# Nanobody substitutions against a mycobacterial terminase small subunit

The target was the terminase small subunit from Mycobacteriaceae, possibly just one domain of it. Its binding site was a mostly helical surface mixing charged and hydrophobic side chains.

Target sequence: MPTKPRGLKAAGTRLWETVNDEFDLDNEPHKLEVLTHACRVSDAVAKLERAAAKEPLTAKGSTGQLVIHPLIGEVRAQRALLAQLIARLNFEGQEAD

Starting nanobody (VHH) sequence: QVQLQESGGGLVQAGGSLRLSCTTSGFTSGLTIYSWFRQAPGEEREFVGEIGYSGRYIRYADSVKGRFTISRDNAKNTFYLQMNSLKTEDTAVYYCARASIYVPNPATNPDVPWGQGTQVTVSS

Numbering is sequential along each chain and follows no antibody scheme. Residues belong to the binder unless marked as the target's.

At the start, CDR1 lay against target Thr18, Phe23 and Phe91, CDR2 clustered hydrogen bonds around target Glu22, and CDR3 covered a patch including target Leu15, Val45 and Ile86. All structures and binding effects described here, however plausible, were computed rather than measured. Each variant was built from, and compared with, the best design so far.

## 1. Gly55Tyr

Gly55 in CDR2 only grazed target Glu22. When Gly55Tyr was introduced, the predicted complex was weaker. Tyrosine added no real contact, and neighbouring Arg56 lost its hydrogen bonds to target Asp21 and Glu22. Glycine probably allowed a backbone turn that positioned Arg56.

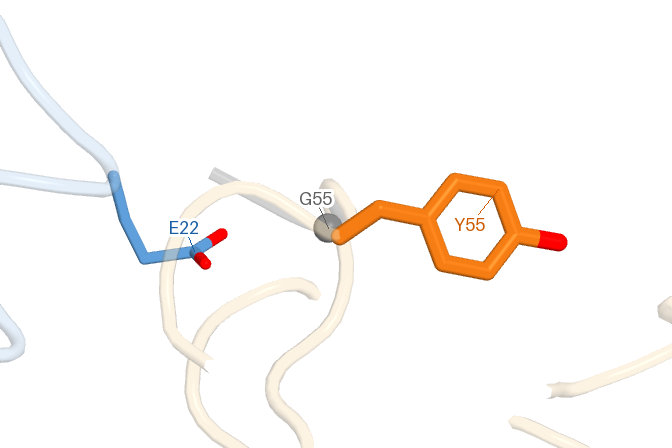
Gly55Tyr, with the old residue in gray, the new side chain in orange and target Glu22 in blue. These views use one predicted model apiece and draw its polar contacts as dashes; some don't hold up in repeat predictions, and the text doesn't count them.

## 2. Asn109Asp

Asn109 in CDR3 lightly touched target Glu49 and Arg79. Summary for Asn109Asp: a predicted setback. Aspartate held no steady contact, although Phe27 gained packing against target Gln94. Repulsion from target Glu49 may have contributed in this setting.

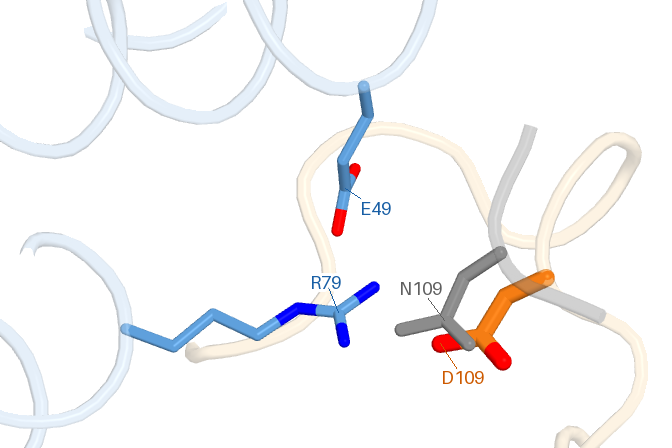
Asn109Asp with target Glu49 and Arg79.

## 3. Gly52Ala + Arg56Leu

In CDR2, Gly52 brushed target Glu22, while Arg56 hydrogen-bonded to the backbone of target Asp21 and Glu22. With both substitutions applied, modelled binding was reduced. Ala52 packed against target Glu22, but Leu56 made only marginal contact, and Tyr53 and Ser54 lost their backbone hydrogen bonds. Leucine's side chain cannot donate hydrogen bonds, and the added methyl may have crowded the loop, so either could have been responsible.

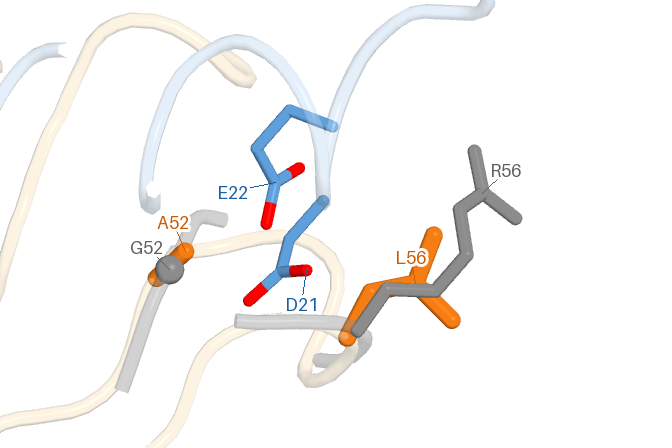
Gly52Ala + Arg56Leu with target Asp21 and Glu22.

## 4. Gly30Glu + Ile33Ala

In CDR1, Gly30 skimmed target Phe23 and Ile33 rested on target Thr18. When the pair was introduced, the predicted complex was far weaker. No reliable binding arrangement emerged, so new contacts could not be assigned. Lost support from isoleucine, or an added acid near an acidic surface, might explain the result.

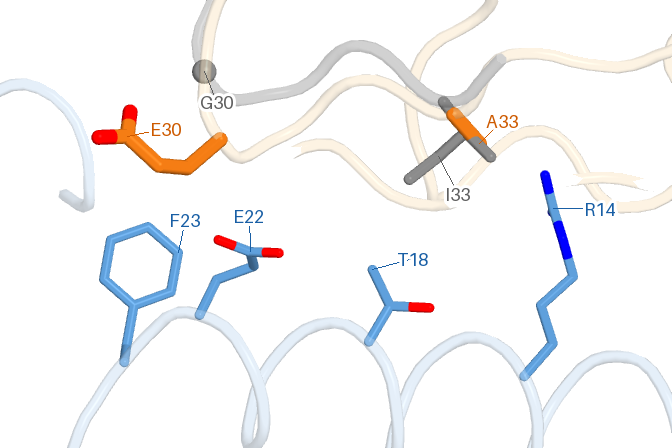
Gly30Glu + Ile33Ala with target Arg14, Thr18, Glu22 and Phe23.

## 5. Ser54Thr + Pro104Val

Ser54 in CDR2 hydrogen-bonded to target Glu22, and Pro104 in CDR3 sat against target Ser42 and Val45. Summary for this pair: a predicted improvement, and both were carried forward.

Thr54 kept the hydrogen bonds and added packing against target Glu22, while Val104 extended its contacts to target Ala46. Both small, branched side chains plausibly improved the fit without sacrificing existing interactions, but their contributions were not separated.

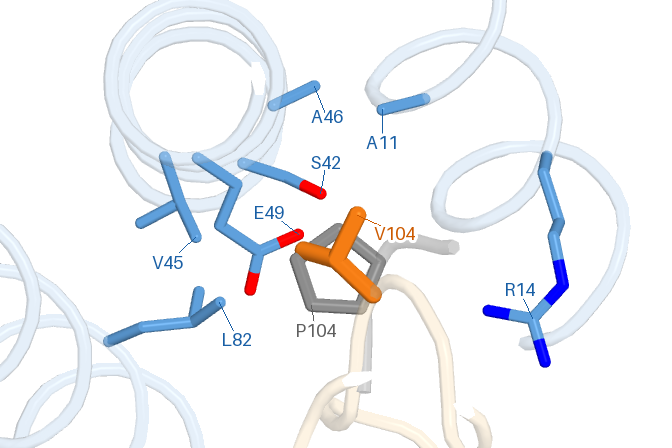
Pro104Val with target residues including Ser42, Val45 and Ala46.

## 6. Asn109Asp

In the new best design so far, Asn109 grazed only target Arg79. With Asn109Asp applied, predicted binding was roughly maintained, and the substitution was not kept. Aspartate made the same faint contact, apparently too loose to profit from the opposite charge.

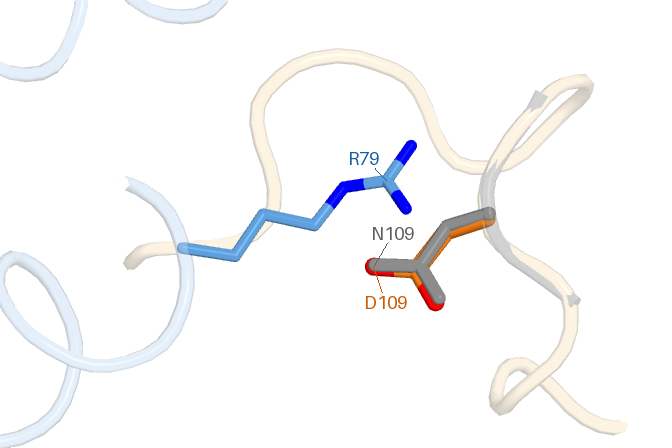
Asn109Asp with target Arg79.

## 7. Tyr53Arg + Ile101Val

The Tyr53 backbone in CDR2 hydrogen-bonded to target Glu22, and Ile101 in CDR3 packed against target Thr18 and Val19. When both substitutions were introduced, the modelled complex was weaker.

Arg53 formed a salt bridge with target Glu22, but Thr54 and Arg56 lost hydrogen bonds to that residue. Val101 lay against target Leu15 and Thr18 and gained a backbone hydrogen bond to target Arg14. The disturbed CDR2 network may have outweighed these and other new contacts, though the shorter valine could also have mattered.

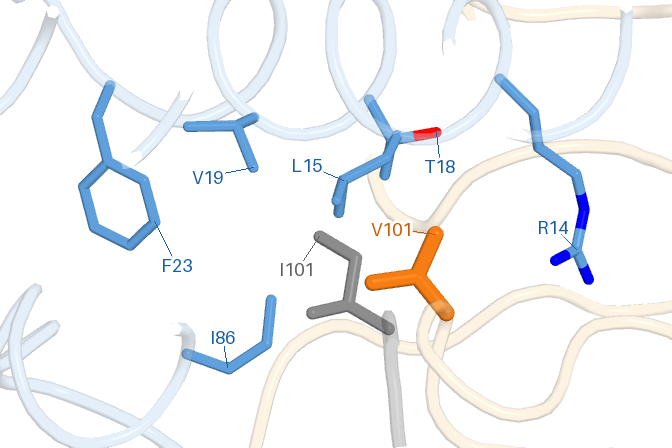
Ile101Val with target residues including Arg14, Leu15, Thr18 and Val19.

## 8. Thr108Leu

Thr108 in CDR3 scarcely reached target Glu49 and Arg79. Summary for Thr108Leu: a computed improvement, carried forward.

Leu108 packed against target Glu49 and made a backbone hydrogen bond to target Arg79. Asn109 also settled against that arginine, and Glu50 against target Arg14. Charged side chains have nonpolar stems, and leucine probably exploited that surface to seat the loop more closely.

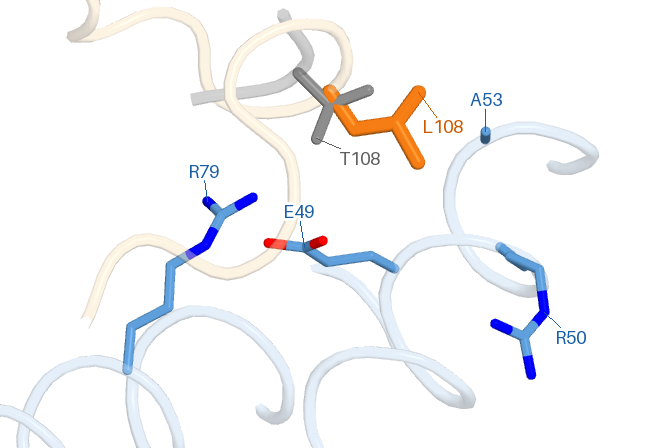
Thr108Leu with target Glu49, Arg50, Ala53 and Arg79.

## 9. Asn109Asp

Asn109 now rested against target Arg79. With Asn109Asp applied, binding was expected to stay about the same, and asparagine was retained. Aspartate touched the arginine only lightly, so any charge attraction may have been offset by looser packing.

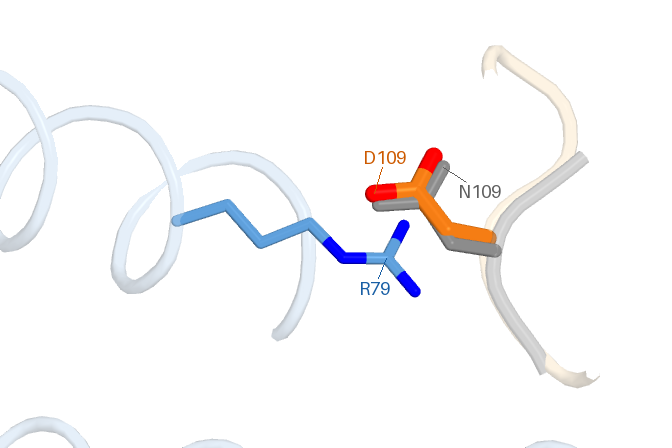
Asn109Asp with target Arg79.

## 10. Gly30Arg

Gly30 made glancing contact with target Phe23, Gly93 and Gln94. When Gly30Arg was introduced, predicted binding was essentially no different, so glycine stayed. Arginine hydrogen-bonded to the backbone of target Glu22 and lay against target Phe23. The cost of ordering a long, flexible side chain may have cancelled these gains.

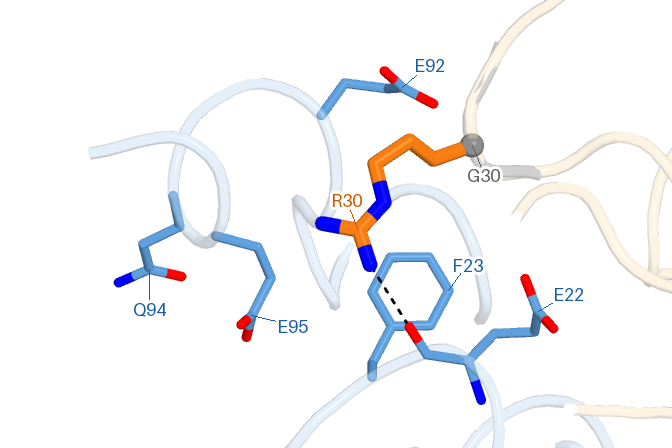
Gly30Arg with target residues including Glu22, Phe23 and Gln94.

## 11. Val104His

Val104 fitted against target Ser42, Val45 and Ala46. Summary for Val104His: a predicted setback. Histidine touched target Ala11 and Ala46 but gave up the other two partners, and Glu50 lost its packing against target Arg14. Although Ile101 gained a backbone hydrogen bond, the larger, polar ring seemed a poor match for this patch.

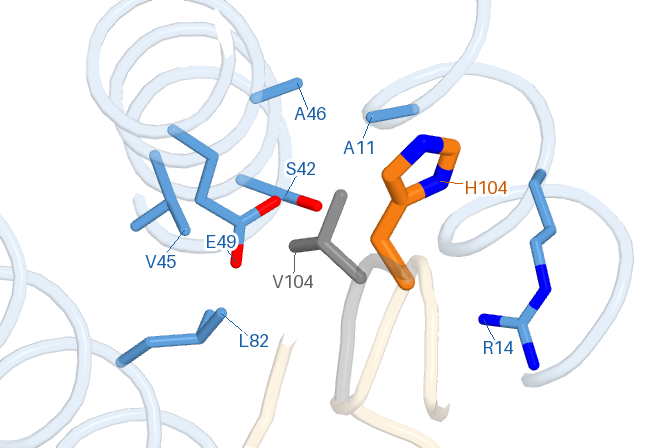
Val104His with target residues including Ala11, Ser42, Val45 and Ala46.

## 12. Gly30Ala + Arg59Pro

Gly30 still skimmed target Phe23, Gly93 and Gln94, while Arg59 in CDR2 lay against target Arg14 despite their like charges. With the pair applied, computed binding was reduced. Ala30 packed against target Phe23 and Glu95, Pro59 had no lasting contact, and Glu50 no longer packed against target Arg14. Proline may have distorted the CDR2 backbone, although its effect was not isolated.

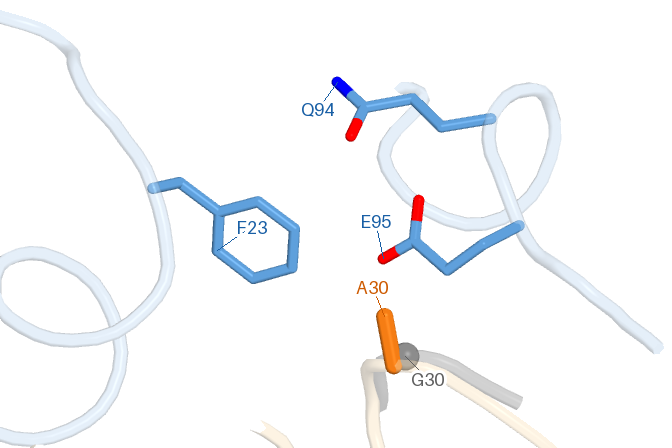
Gly30Ala with target Phe23, Gln94 and Glu95.

## 13. Tyr53Phe + Arg59Gly

Tyr53 held target Glu22 through its backbone, and Arg59 leaned on target Arg14. When these substitutions were introduced, the modelled complex was about as tight, and neither was kept. Phe53 preserved the hydrogen bond and reached target Glu95 and Ala96, while Gly59 made no steady contact. The Arg59 side chain thus looked dispensable, unless phenylalanine compensated for its loss.

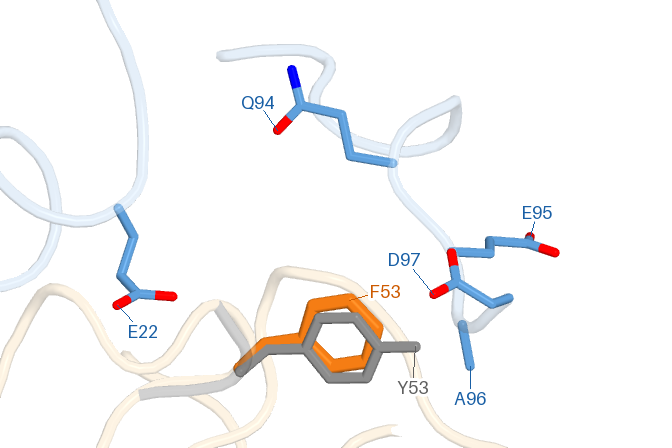
Tyr53Phe with target residues including Glu22, Glu95 and Ala96.

## 14. Gly30Arg + Asn109Asp

Gly30 lay at the fringe near target Phe23, and Asn109 packed against target Arg79. Summary for the combination: a predicted neutral change, not adopted. Arg30 again engaged target Glu22 and Phe23, and Asp109 formed a salt bridge with target Arg79. That bridge may have only repaid the cost of stripping water from the charges.

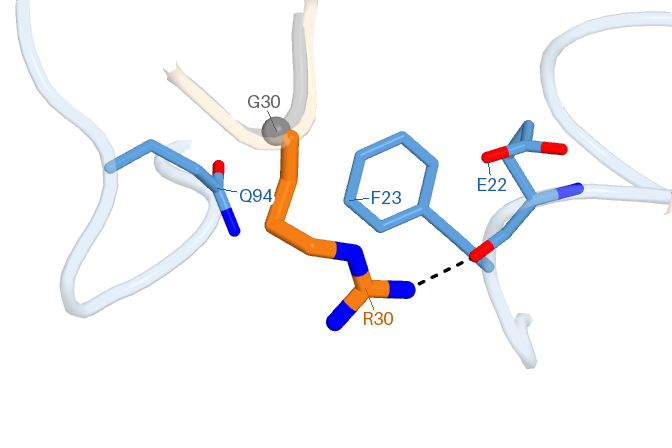
Gly30Arg with target Glu22, Phe23 and Gln94.

## 15. Thr54Ser + Leu108Thr

Thr54 packed against target Glu22, and Leu108 against target Glu49. With both returned to their starting residues, predicted binding was reduced. Each position kept its hydrogen bonds but lost its packing, and Arg56 and Tyr57 lost backbone hydrogen bonds to target Glu22. This agreed with the benefit of leucine in variant 8, while leaving the share of Thr54 uncertain.

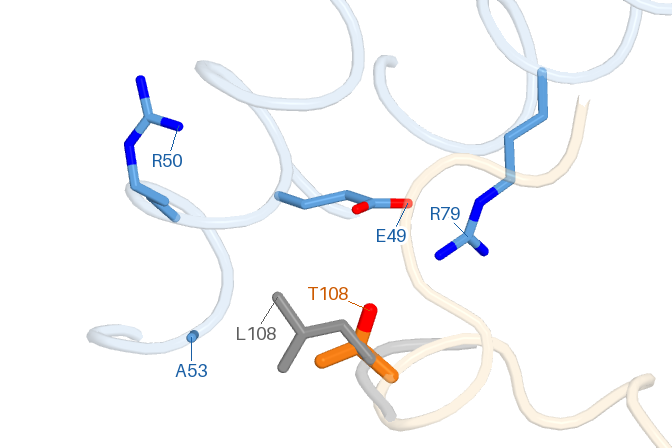
Leu108Thr with target Glu49, Arg50, Ala53 and Arg79.

## 16. Gly30Arg + Ile58Thr

Gly30 had only faint contacts around target Phe23, and Ile58 in CDR2 had no steady partner on the target. When the pair was introduced, computed binding was little different, and neither was retained. Arg30 engaged target Glu22, Phe23 and Ala96, while Thr58 stayed out of contact. Extra contacts at this edge again seemed to count for little.

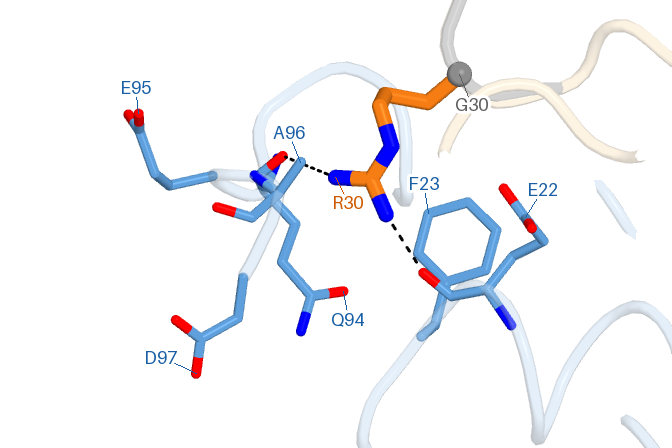
Gly30Arg with target residues including Glu22, Phe23 and Ala96.

## 17. Ala99Tyr + Ala107Leu

Neither of these CDR3 alanines consistently touched the target. Summary for Ala99Tyr + Ala107Leu: a predicted improvement, and both were kept.

Tyr99 only brushed target Arg14, and Leu107 remained out of contact. Ile33 and Glu50 lost packing against target Thr18 and Arg14, respectively. The contacts did not explain the gain, though one or both larger side chains might have stabilized the shape of CDR3.

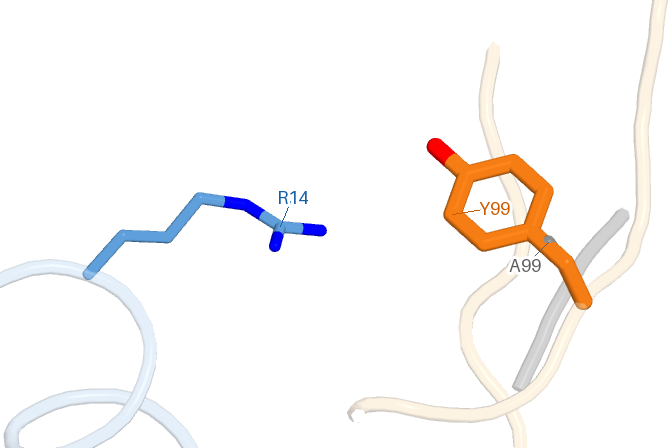
Ala99Tyr with target Arg14.

## Final design and target preferences

Variant 17 was the overall best, and was predicted to be far better than the start, with a confidently modelled interface. It carried Ser54Thr + Ala99Tyr + Pro104Val + Ala107Leu + Thr108Leu.

Final sequence: QVQLQESGGGLVQAGGSLRLSCTTSGFTSGLTIYSWFRQAPGEEREFVGEIGYTGRYIRYADSVKGRFTISRDNAKNTFYLQMNSLKTEDTAVYYCARYSIYVVNPLLNPDVPWGQGTQVTVSS

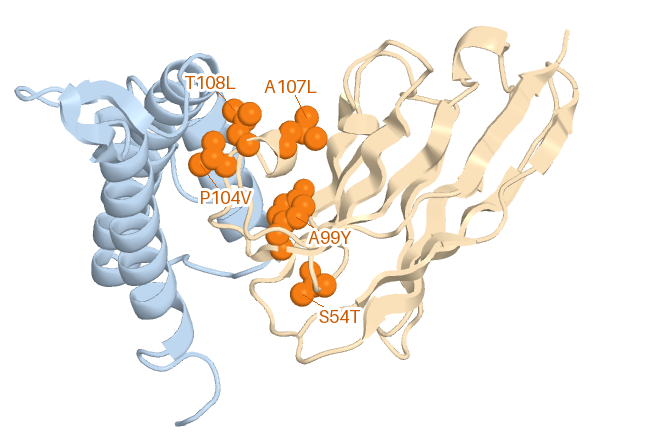
The final complex, with the target in pale blue, the binder in pale orange and side chains that differ from the start as orange spheres.

The predictions favored an intact hydrogen-bond network from Tyr53, Thr54, Arg56 and Tyr57 around target Glu22. Much of it used the binder's backbone, so loop shape probably mattered. The preferred loop had glycines at 52 and 55, an aromatic ring at 53, a small hydroxyl-bearing side chain at 54 and arginine at 56.

Elsewhere they favored hydrophobic packing, with compact valine at 104 against target Ser42, Val45 and Ala46, and leucine at 108 against target Glu49. Leu31, Ile101 and Tyr102 covered the nonpolar surface around target Leu15, Phe23 and Ile86, while Glu50 and the Val103 backbone held target Arg14. Tyr99 and Leu107 were favored as a pair, perhaps indirectly.

The predictions argued against tyrosine at 55, histidine at 104, the pairs that disturbed the CDR2 network or put proline at 59, and above all Gly30Glu + Ile33Ala. Arginine at 30 and aspartate at 109 brought no predicted benefit, even when they added a hydrogen bond or salt bridge.